# Side-chain replacements in a nanobody against a flavin reductase-like protein

The starting design was a 124-residue nanobody (VHH) that sat against a bacterial flavin reductase-like domain-containing protein, using its framework, CDR2 and CDR3. All structures and binding outcomes described here were computed, not measured.

Target sequence: MADFDDRAFRAALGQFCTGVVIATGTLDGEPAGFAAQSFSSLSLDPPLVMLCPAKSSTSWPKLRDSGAFCINILGENQRAVCDLFAQSGIDKFGGLDWRPGVTGSPVLSDVIAYIDCDLEQEHDAGDHTIAVGRVRDLQIVQPEQTPLLFFRGGYGRFDATA

Starting nanobody: EVQLVESGGGLVQPGGSLRLSCAASGFTFSDYYMSWVRQAPGKGLEWIGRISNDGDAIYNPSLESLVTISRDNSKNTLYLQMNSLRAEDTATYYCARMPFEGLFSSYYKGKNVWGQGTTVTVSS

Structure prediction before any mutation:
Amino acid sequence: MADFDDRAFRAALGQFCTGVVIATGTLDGEPAGFAAQSFSSLSLDPPLVMLCPAKSSTSWPKLRDSGAFCINILGENQRAVCDLFAQSGIDKFGGLDWRPGVTGSPVLSDVIAYIDCDLEQEHDAGDHTIAVGRVRDLQIVQPEQTPLLFFRGGYGRFDATA
Amino acid sequence: EVQLVESGGGLVQPGGSLRLSCAASGFTFSDYYMSWVRQAPGKGLEWIGRISNDGDAIYNPSLESLVTISRDNSKNTLYLQMNSLRAEDTATYYCARMPFEGLFSSYYKGKNVWGQGTTVTVSS
């Protein structure tokens, strides 16, 4: 048995700074999405990425059932977008500019980049799953914008070393 | 028993101001992020903003110039200050203990808890 509790686990993991993404999809004409940190590249050939949604997510089943998802990489000025998508039970899309990508999944306005994927596989992993996406389309939209960072439960900004 | 009770709603003239309060009980208020959401008649739930347990607030960009969220952890109370009210601000306003999805839920525990709402009517 582990000698740590949930708080200690989360505190240790929070030392790993990440970017922030919004995973989006469309099910039966209705857009859905959620904010996430557990995104990574996975493979070059074939081009794969991964995302680790919680089994308790109310949004992930909609993306999963659509068979696709788009990864929207947020810029430093998009904290409000992240907080919006970190919630459940609210209208996330009514006041937001977006367009459908090649999979039909929403591409959000003003993101740094997007990676639009078919859902290829999903693996059980405790209270989360590992969702493998096969990349259908991608674009760097704002190459001069710096990323929104997440560190120790708070937002941060990238500052490049000289 | 976890409870959120909104107050301060009512009839207000266009251009007026109003402060809503949300009294929290049955949980450690200072451990949770809190949010305000509104629902105009016949519309979906519109997010107004959220405030961290330390008092850092982030707002819906379309409302940012009109609203201010604050909290008093010693009084277990959340506030929403609204200024320059317009007819389109007529809605039921809810406070909520912030429900997290995705990876954010791993940092902050708790069920989604909503108040019963308080109605604001902006009438010219």
């Amino acid at each position: 048995m582990a000698d740590f509790d949930d708080r200690a686990f989360r505190a240790a993991l929070g030392q790993f700074c990440t970017g922030v993404v919004i995973a989006t999809g469309t099910l039966d004409g209705e857009p859905a999405g959620f904010a996430a940190q557990s995104f990574s590249s996975l493979s070059l050939d074939p081009p794969l990425v991964m995302l680790c949604p919680a089994k308790s997510s109310t949004s992930w089943p909609k993306l999963r059932d659509s068979g696709a998802f788009c990864i929207n990489i947020l810029g430093e000025n998009q904290r409000a977008v992240c907080d919006l998508f970190a919630q459940s039970g609210i209208d996330k899309f009514g006041g937001l500019d977006w367009r459908p990508g090649v999979t039909g999944s929403p591409v959000l306005s003003d993101v740094i980049a997007y990676i639009d994927c078919d859902l290829e596989q999903e693996h059980d992993a405790g209270d989360h799953t590992i969702a493998v996406g096969r990349v259908r389309d991608l674009q760097i939209v704002q190459p001069e914008q710096t990323p929104l960072l997440f560190f120790r439960g708070g937002y941060g900004r990238f500052d490049a070393t000289a | 028993e976890v409870q959120l009770v909104e107050s301060g709603g009512g009839l207000v003239q266009p251009g007026g101001s109003l402060r809503l309060s949300c009294a929290a009980s049955g949980f450690t208020f200072s451990d949770y992020y809190m949010s305000w959401v509104r629902q105009a008649p016949g519309k979906g739930l519109e997010w107004i903003g959220r405030i961290s347990n330390d008092g850092d607030a982030i707002y819906n960009p379309s409302l940012e110039s009109l609203v201010t969220i604050s909290r008093d952890n010693s009084k277990n109370t959340l506030y929403l200050q609204m200024n320059s009210l317009r007819a389109e601000d007529t809605a039921t306003y809810y406070c909520a203990r912030m429900p997290f999805e995705g990876l954010f839920s791993s940092y902050y525990k708790g069920k989604n808890v909503w108040g019963q709402g308080t109605t604001v009517t902006v009438s010219s």

Residues are numbered sequentially along each chain, not by an antibody scheme. In the nanobody framework, Trp47 lay across target Ala80, Asp83, Leu84, Gln87 and Ile90. Nanobody Val37 and Pro61 touched the same patch, and Leu45 formed a main-chain hydrogen bond with target Asp91. From CDR2, Arg50 and Asp56 made salt bridges to target Asp83 and Arg79, respectively, with nanobody Ile58 alongside. CDR3 reached over a surface that included target Arg10, Gln37, Ala86 and Phe150. Each round altered the current lead, initially this design, and was compared with it. All replacements were in the nanobody.

1. Ile58Ala made the modelled interaction much weaker. The CDR2 isoleucine had rested against target Arg79, Ala80, Asp83 and Tyr155, whereas the alanine variant could not be placed reliably. A methyl group was probably too small to cover that patch.

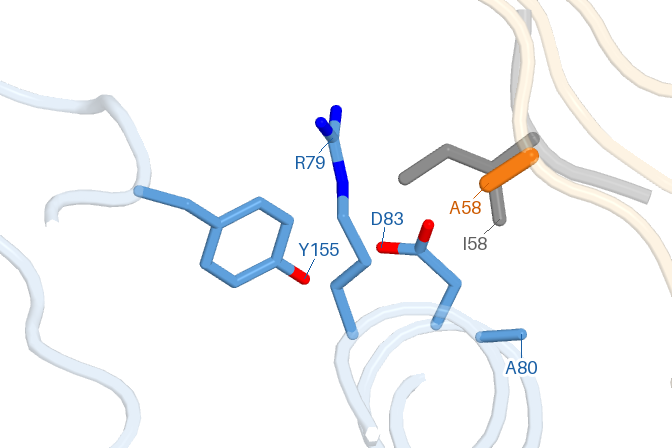
Ile58Ala beside target Arg79, Ala80, Asp83 and Tyr155, with the old side chain gray, the new one orange and target residues blue. Throughout, dashed lines are the polar contacts of just the one model drawn; only those that persist from model to model count as bonds in the text.

2. Glu101Ser + Phe104Trp underperformed by a wide margin in silico and gave no dependable pose. In CDR3, Glu101 had hydrogen-bonded to target Ser57, Thr58 and Ser59 and formed a salt bridge with Lys92, while Phe104 lay against target Ala86, Phe150 and Tyr155. Serine lacks glutamate's reach and charge, and tryptophan needs more room than phenylalanine, but their effects were not separated.

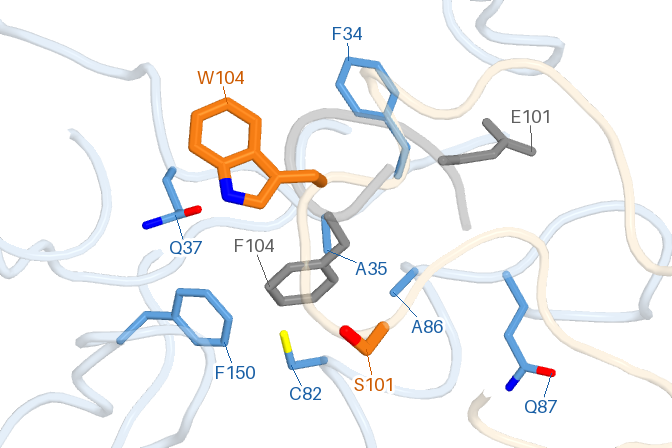
Glu101Ser + Phe104Trp laid onto the earlier pose, near target Gln37, Ala86, Gln87 and Phe150.

3. With Ile58Trp, predicted affinity decreased sharply. No convincing arrangement replaced the isoleucine's fit against target Arg79, Ala80, Asp83 and Tyr155. Together with round 1, this suggested that the site required a particular size and shape as well as hydrophobic character.

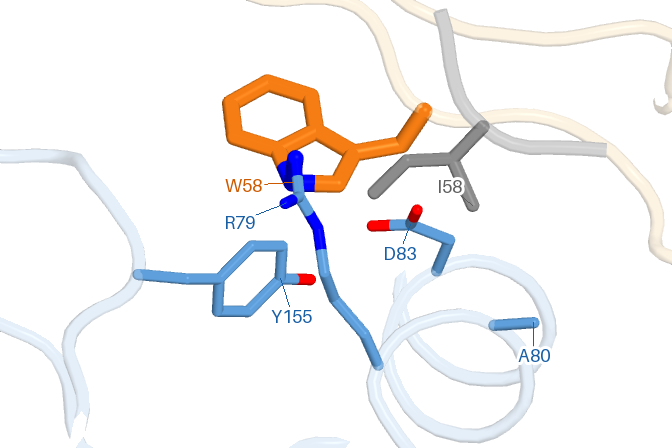
Ile58Trp with target Arg79, Ala80, Asp83 and Tyr155.

4. Met98Tyr + Phe100Trp strengthened the modelled interaction, and this variant became the current lead. In CDR3, Met98 had touched only target Gln87; the tyrosine kept that contact, leaned on target Asp83 and hydrogen-bonded to its side chain and backbone. Phe100 had grazed target Ala86, whereas the tryptophan met target Phe150. Nanobody Leu103 also gained contact with target Cys82, while Glu101 lost its hydrogen bonds to target Thr58 and Ser59. The new polar and aromatic contacts plausibly outweighed that loss, although neither replacement could be credited alone.

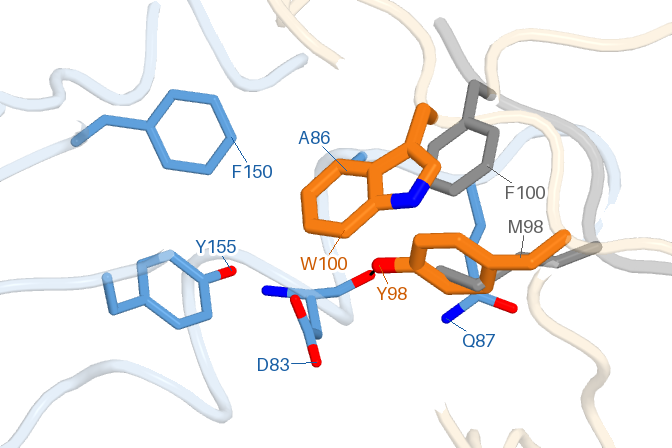
Met98Tyr + Phe100Trp among target Asp83, Ala86, Gln87, Phe150 and Tyr155.

5. Lys109Tyr was inferior to the new lead by the score. The CDR3 lysine had held a positive charge close to target Arg10, and the tyrosine lay against target Phe150 instead. Nearby, nanobody Trp100 gained contact with target Cys82 and Ala86, and Leu103 left target Cys82. Removing a like-charge pairing would ordinarily help, so the contacts did not readily explain the result.

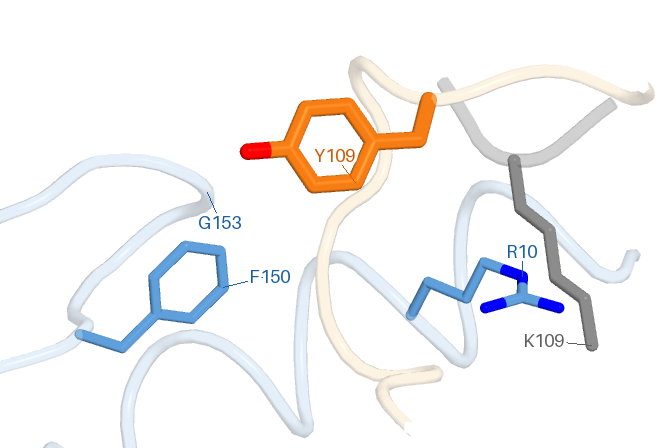
Lys109Tyr near target Arg10, Phe150 and Gly153.

6. Predicted affinity decreased with Tyr33Phe + Ser106His. Tyr33 in CDR1 had only brushed target Gly153, and the phenylalanine made no consistent contact. Ser106 in CDR3 had skimmed target Arg10 and Phe150, whereas the histidine hydrogen-bonded to the backbone of target Ala35. The nanobody shifted on the target, which may have cost more than the new bond supplied.

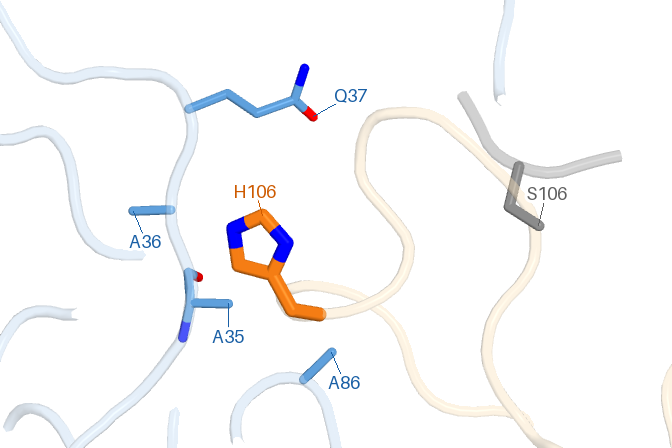
Ser106His with target Ala35, Ala36, Gln37 and Ala86, the old nanobody laid onto the new pose.

7. Tyr33Phe + Tyr108Gly was far inferior by the score. Nanobody position 33 kept its marginal contact with target Gly153. Tyr108 in CDR3 had no stable partner in the current lead, and the glycine made only glancing contact with target Ala54 and Ser56. The pose moved, pairing nanobody Asp31 with target Arg7 but bringing nanobody Arg50 near the similarly charged target Arg79. Glycine may have loosened the loop, although its effect was not isolated.

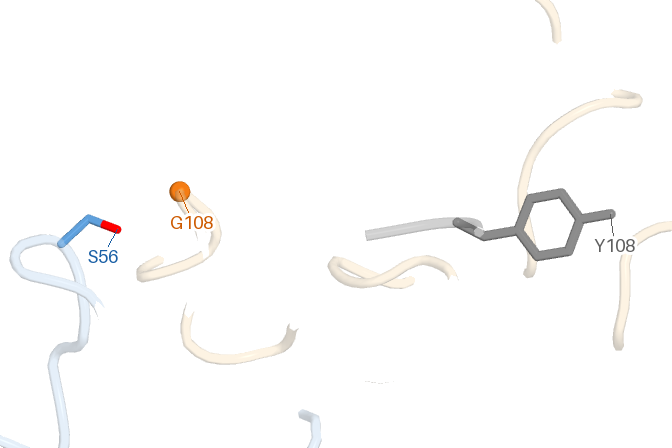
Tyr108Gly near target Ser56, the old nanobody laid onto the new pose.

8. After Arg50Asn + Tyr107Met, the modelled interaction became much weaker. Arg50 had formed the salt bridge to target Asp83, and Tyr107 in CDR3 had rested on target Ala11 and Arg152. The variant's placement was uncertain. A short, neutral asparagine cannot reproduce an ion pair, which offered a likely explanation, though losing the aromatic ring may also have mattered.

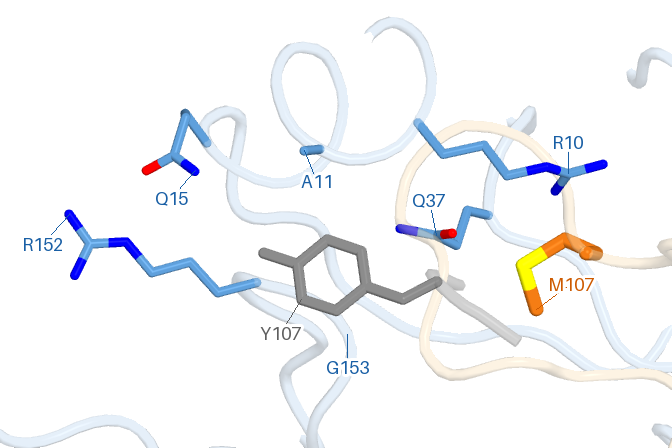
Tyr107Met laid onto the earlier pose, near target Arg10, Ala11, Gln15 and Arg152.

9. Tyr98Asn + Phe104Thr greatly decreased predicted affinity and left no well-defined complex. Tyr98 had engaged target Asp83 and Gln87. Phe104 occupied a different site in the current lead than at the start, against target Phe9, Leu13 and His128. Both replacements exchanged a ring for a small polar group, probably sacrificing reach and buried surface.

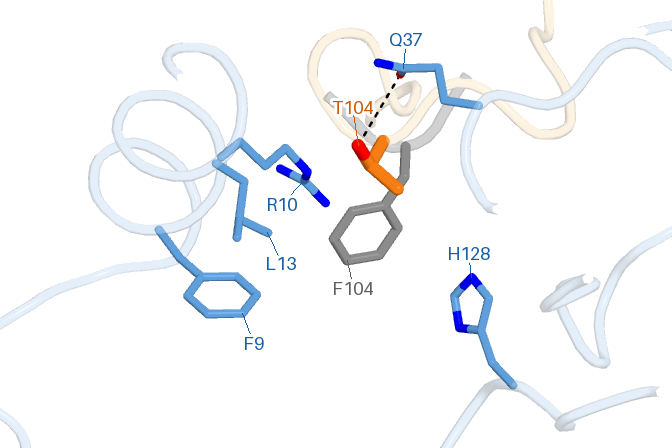
Phe104Thr with target Phe9, Arg10, Leu13, Gln37 and His128.

10. The Ile58Phe + Gly102Val variant underperformed severely in silico. Ile58 had covered the patch around target Ala80, and Gly102 in CDR3 had lightly touched target Ala35, Ala36 and Gln37. No trustworthy pose emerged. A flat ring may have fitted poorly in place of isoleucine, or valine may have crowded a loop position suited to glycine.

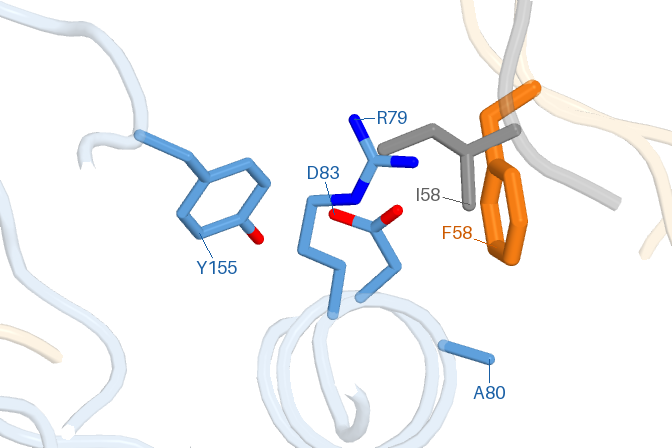
Ile58Phe beside target Arg79, Ala80, Asp83 and Tyr155.

11. Ile58Tyr + Trp100Phe left the modelled interaction far weaker. The isoleucine had contacted target Arg79, Ala80, Asp83 and Tyr155, and the tryptophan target Phe150, but the variant found no settled position. The earlier rounds cast suspicion on an aromatic ring at position 58. This pair could not reveal what the smaller ring at position 100 did by itself.

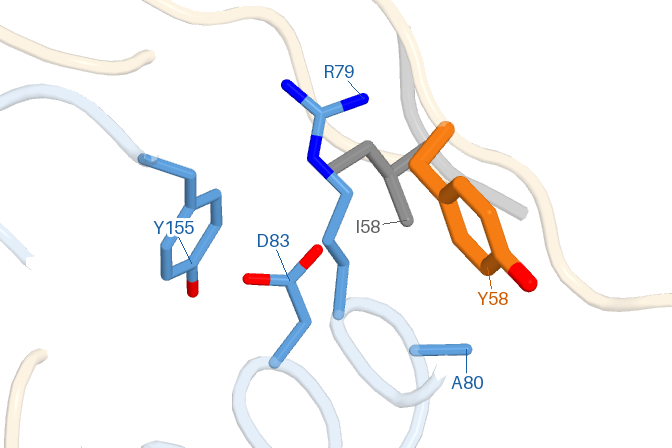
Ile58Tyr with target Arg79, Ala80, Asp83 and Tyr155.

12. Tyr98Phe + Ser105Asp underperformed the current lead in silico. The phenylalanine still lay against target Asp83 and Gln87 but, lacking the hydroxyl, lost the hydrogen bonds to Asp83. Ser105 in CDR3 had touched target Leu13 and hydrogen-bonded to target Gln37, whereas the aspartate scarcely reached Gln37. Either loss of hydrogen bonding could have accounted for the decline.

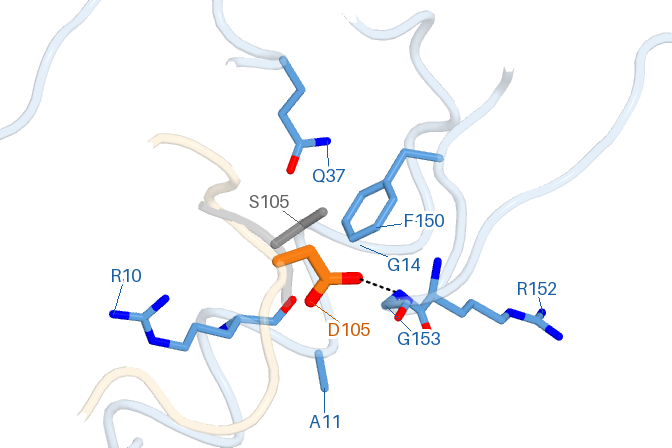
Ser105Asp near target Arg10, Gly14, Gln37 and Phe150.

13. For Asp31Trp + Ile58Tyr, predicted affinity decreased steeply. Asp31 in CDR1 had no persistent target contact, whereas Ile58 sat in the interface beside target Arg79 and Asp83. The variant could not be positioned with confidence. The tyrosine shared with round 11 was the likelier cause, although the added tryptophan could not be excluded.

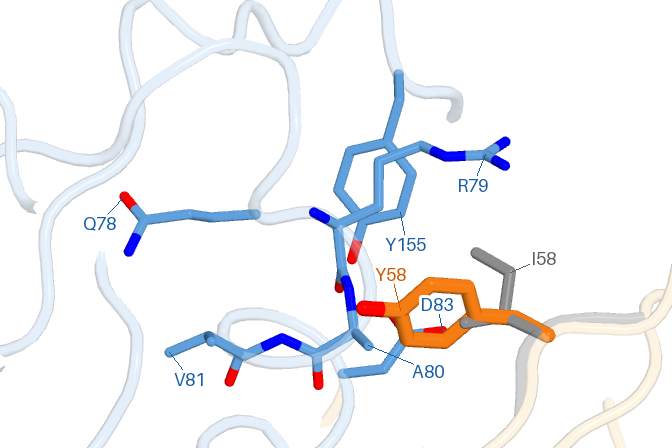
Ile58Tyr laid onto the earlier pose, near target Arg79, Ala80, Asp83 and Tyr155.

14. Arg50Met + Tyr108Asp proved far inferior by the score, with no reliable binding geometry. Methionine retained much of arginine's length but not the charge that had paired with target Asp83, consistent with a need for that salt bridge. Tyr108 had no regular contact to lose, though an aspartate there might have disturbed CDR3.

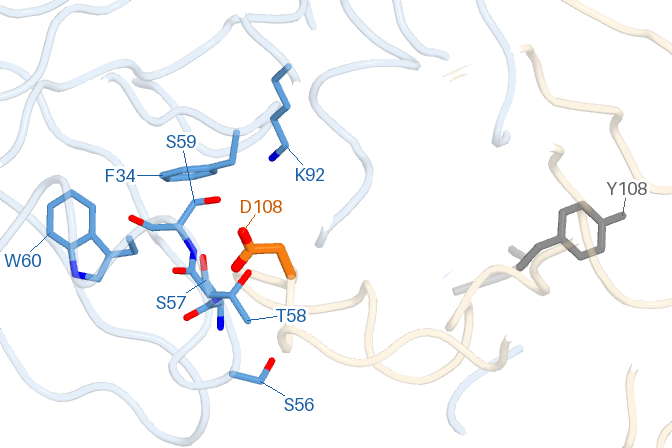
Tyr108Asp laid onto the earlier pose, near target Ser56, Ser57, Trp60 and Lys92.

15. Phe104Trp + Asn112Ser outperformed the current lead in silico, and both replacements were carried forward. The tryptophan kept the contacts with target Phe9 and Leu13, gave up His128 and the backbone-mediated bonds to Arg10 and Gln37, and hydrogen-bonded to target Ser38. Nanobody Glu101 gained contact with target Ala86 and Gln87, while Ile58 left target Tyr155 and Tyr98 lost its bond to the target Asp83 side chain. Neither residue at position 112 engaged the target steadily, so the indole, which can both pack and donate a hydrogen bond, was the more plausible but unproven contributor. In round 2 it had accompanied Glu101Ser, on a design in which position 104 faced a different patch.

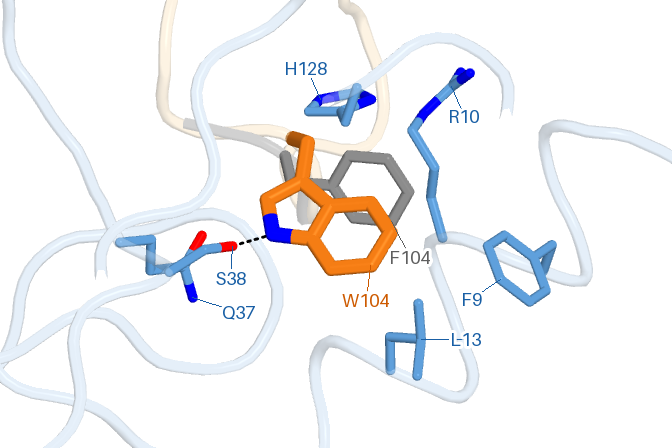
Phe104Trp with target Phe9, Arg10, Leu13, Gln37, Ser38 and His128.

16. The modelled interaction became much weaker with Arg50Tyr + Tyr108Ser. Arg50 had still paired with target Asp83, and Tyr108 now rested on target Arg7 in the current lead. The variant had no credible pose. As in rounds 8 and 14, loss of the positive charge was a probable cause, again confounded by a second replacement.

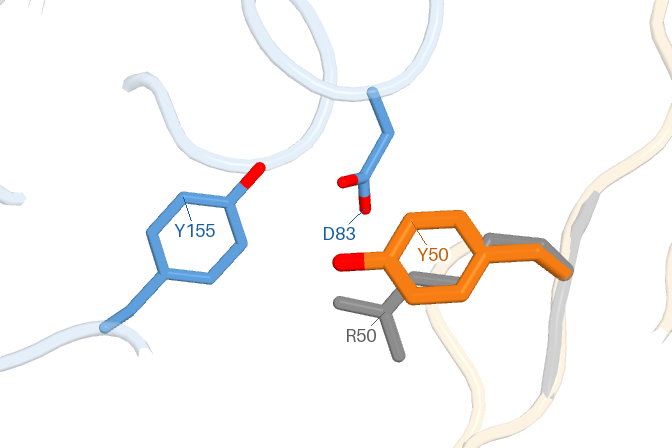
Arg50Tyr laid onto the earlier pose, beside target Asp83 and Tyr155.

17. Trp100Phe increased predicted affinity and was retained. The tryptophan had by then contacted target Phe150 and Tyr155, while the restored phenylalanine touched only Phe150. The contacts did not explain the gain, though a smaller ring may have let the loop settle more comfortably. The result hinted that Met98Tyr had driven round 4 and Ile58Tyr round 11, but the surrounding sequence had since changed.

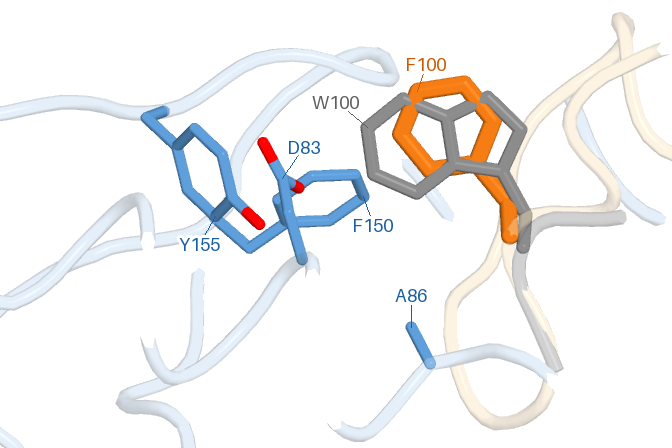
Trp100Phe among target Asp83, Ala86, Phe150 and Tyr155.

The best design was that of round 17, which differed from the start by Met98Tyr + Phe104Trp + Asn112Ser. It was far superior to the starting design by the score, and its interface was predicted with confidence.

Final nanobody: EVQLVESGGGLVQPGGSLRLSCAASGFTFSDYYMSWVRQAPGKGLEWIGRISNDGDAIYNPSLESLVTISRDNSKNTLYLQMNSLRAEDTATYYCARYPFEGLWSSYYKGKSVWGQGTTVTVSS

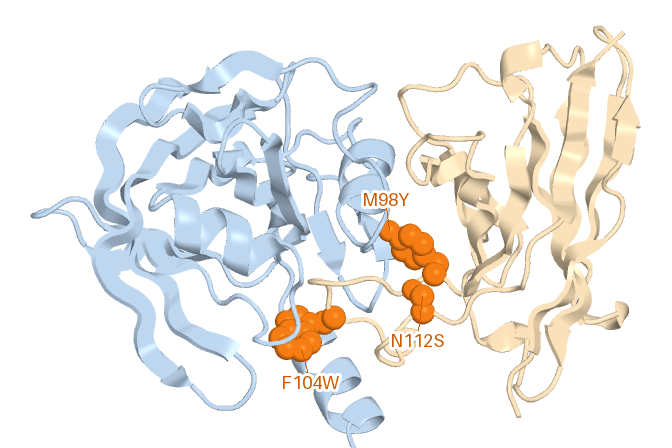
The final complex, with the target pale blue, the nanobody pale orange and side chains that differ from the start as orange spheres.

Overall, the predictions favored a nanobody that covered the target from Arg79 to Ile90 with hydrophobic groups and complementary charges. Framework Val37, Leu45, Trp47 and Pro61 supplied packing, and nanobody Asp56 paired with target Arg79, although none of these was varied. The models preferred a positively charged arginine at position 50, opposite target Asp83, and a medium-sized, branched isoleucine at position 58, against target Arg79 and Ala80.

In CDR3, the predictions favored aromatic residues matched to their sites: tyrosine at 98, hydrogen-bonding to the backbone of target Asp83; phenylalanine at 100, against target Phe150; and tryptophan at 104, which finally lay on target Arg10 and Leu13. Between them, nanobody Glu101 hydrogen-bonded to target Ala86 and Ser88, Gly102 paired with the backbone of target Gln37, and Leu103 contacted target Gln37, Cys82 and Phe150.

The clearest things to avoid were alanine or an aromatic ring at nanobody position 58 and tyrosine at 109. On the less direct evidence of paired replacements, the predictions also disfavored neutralizing position 50, removing the hydroxyl at 98, placing a small polar residue at 104, and replacing Glu101, Ser105 or Tyr108.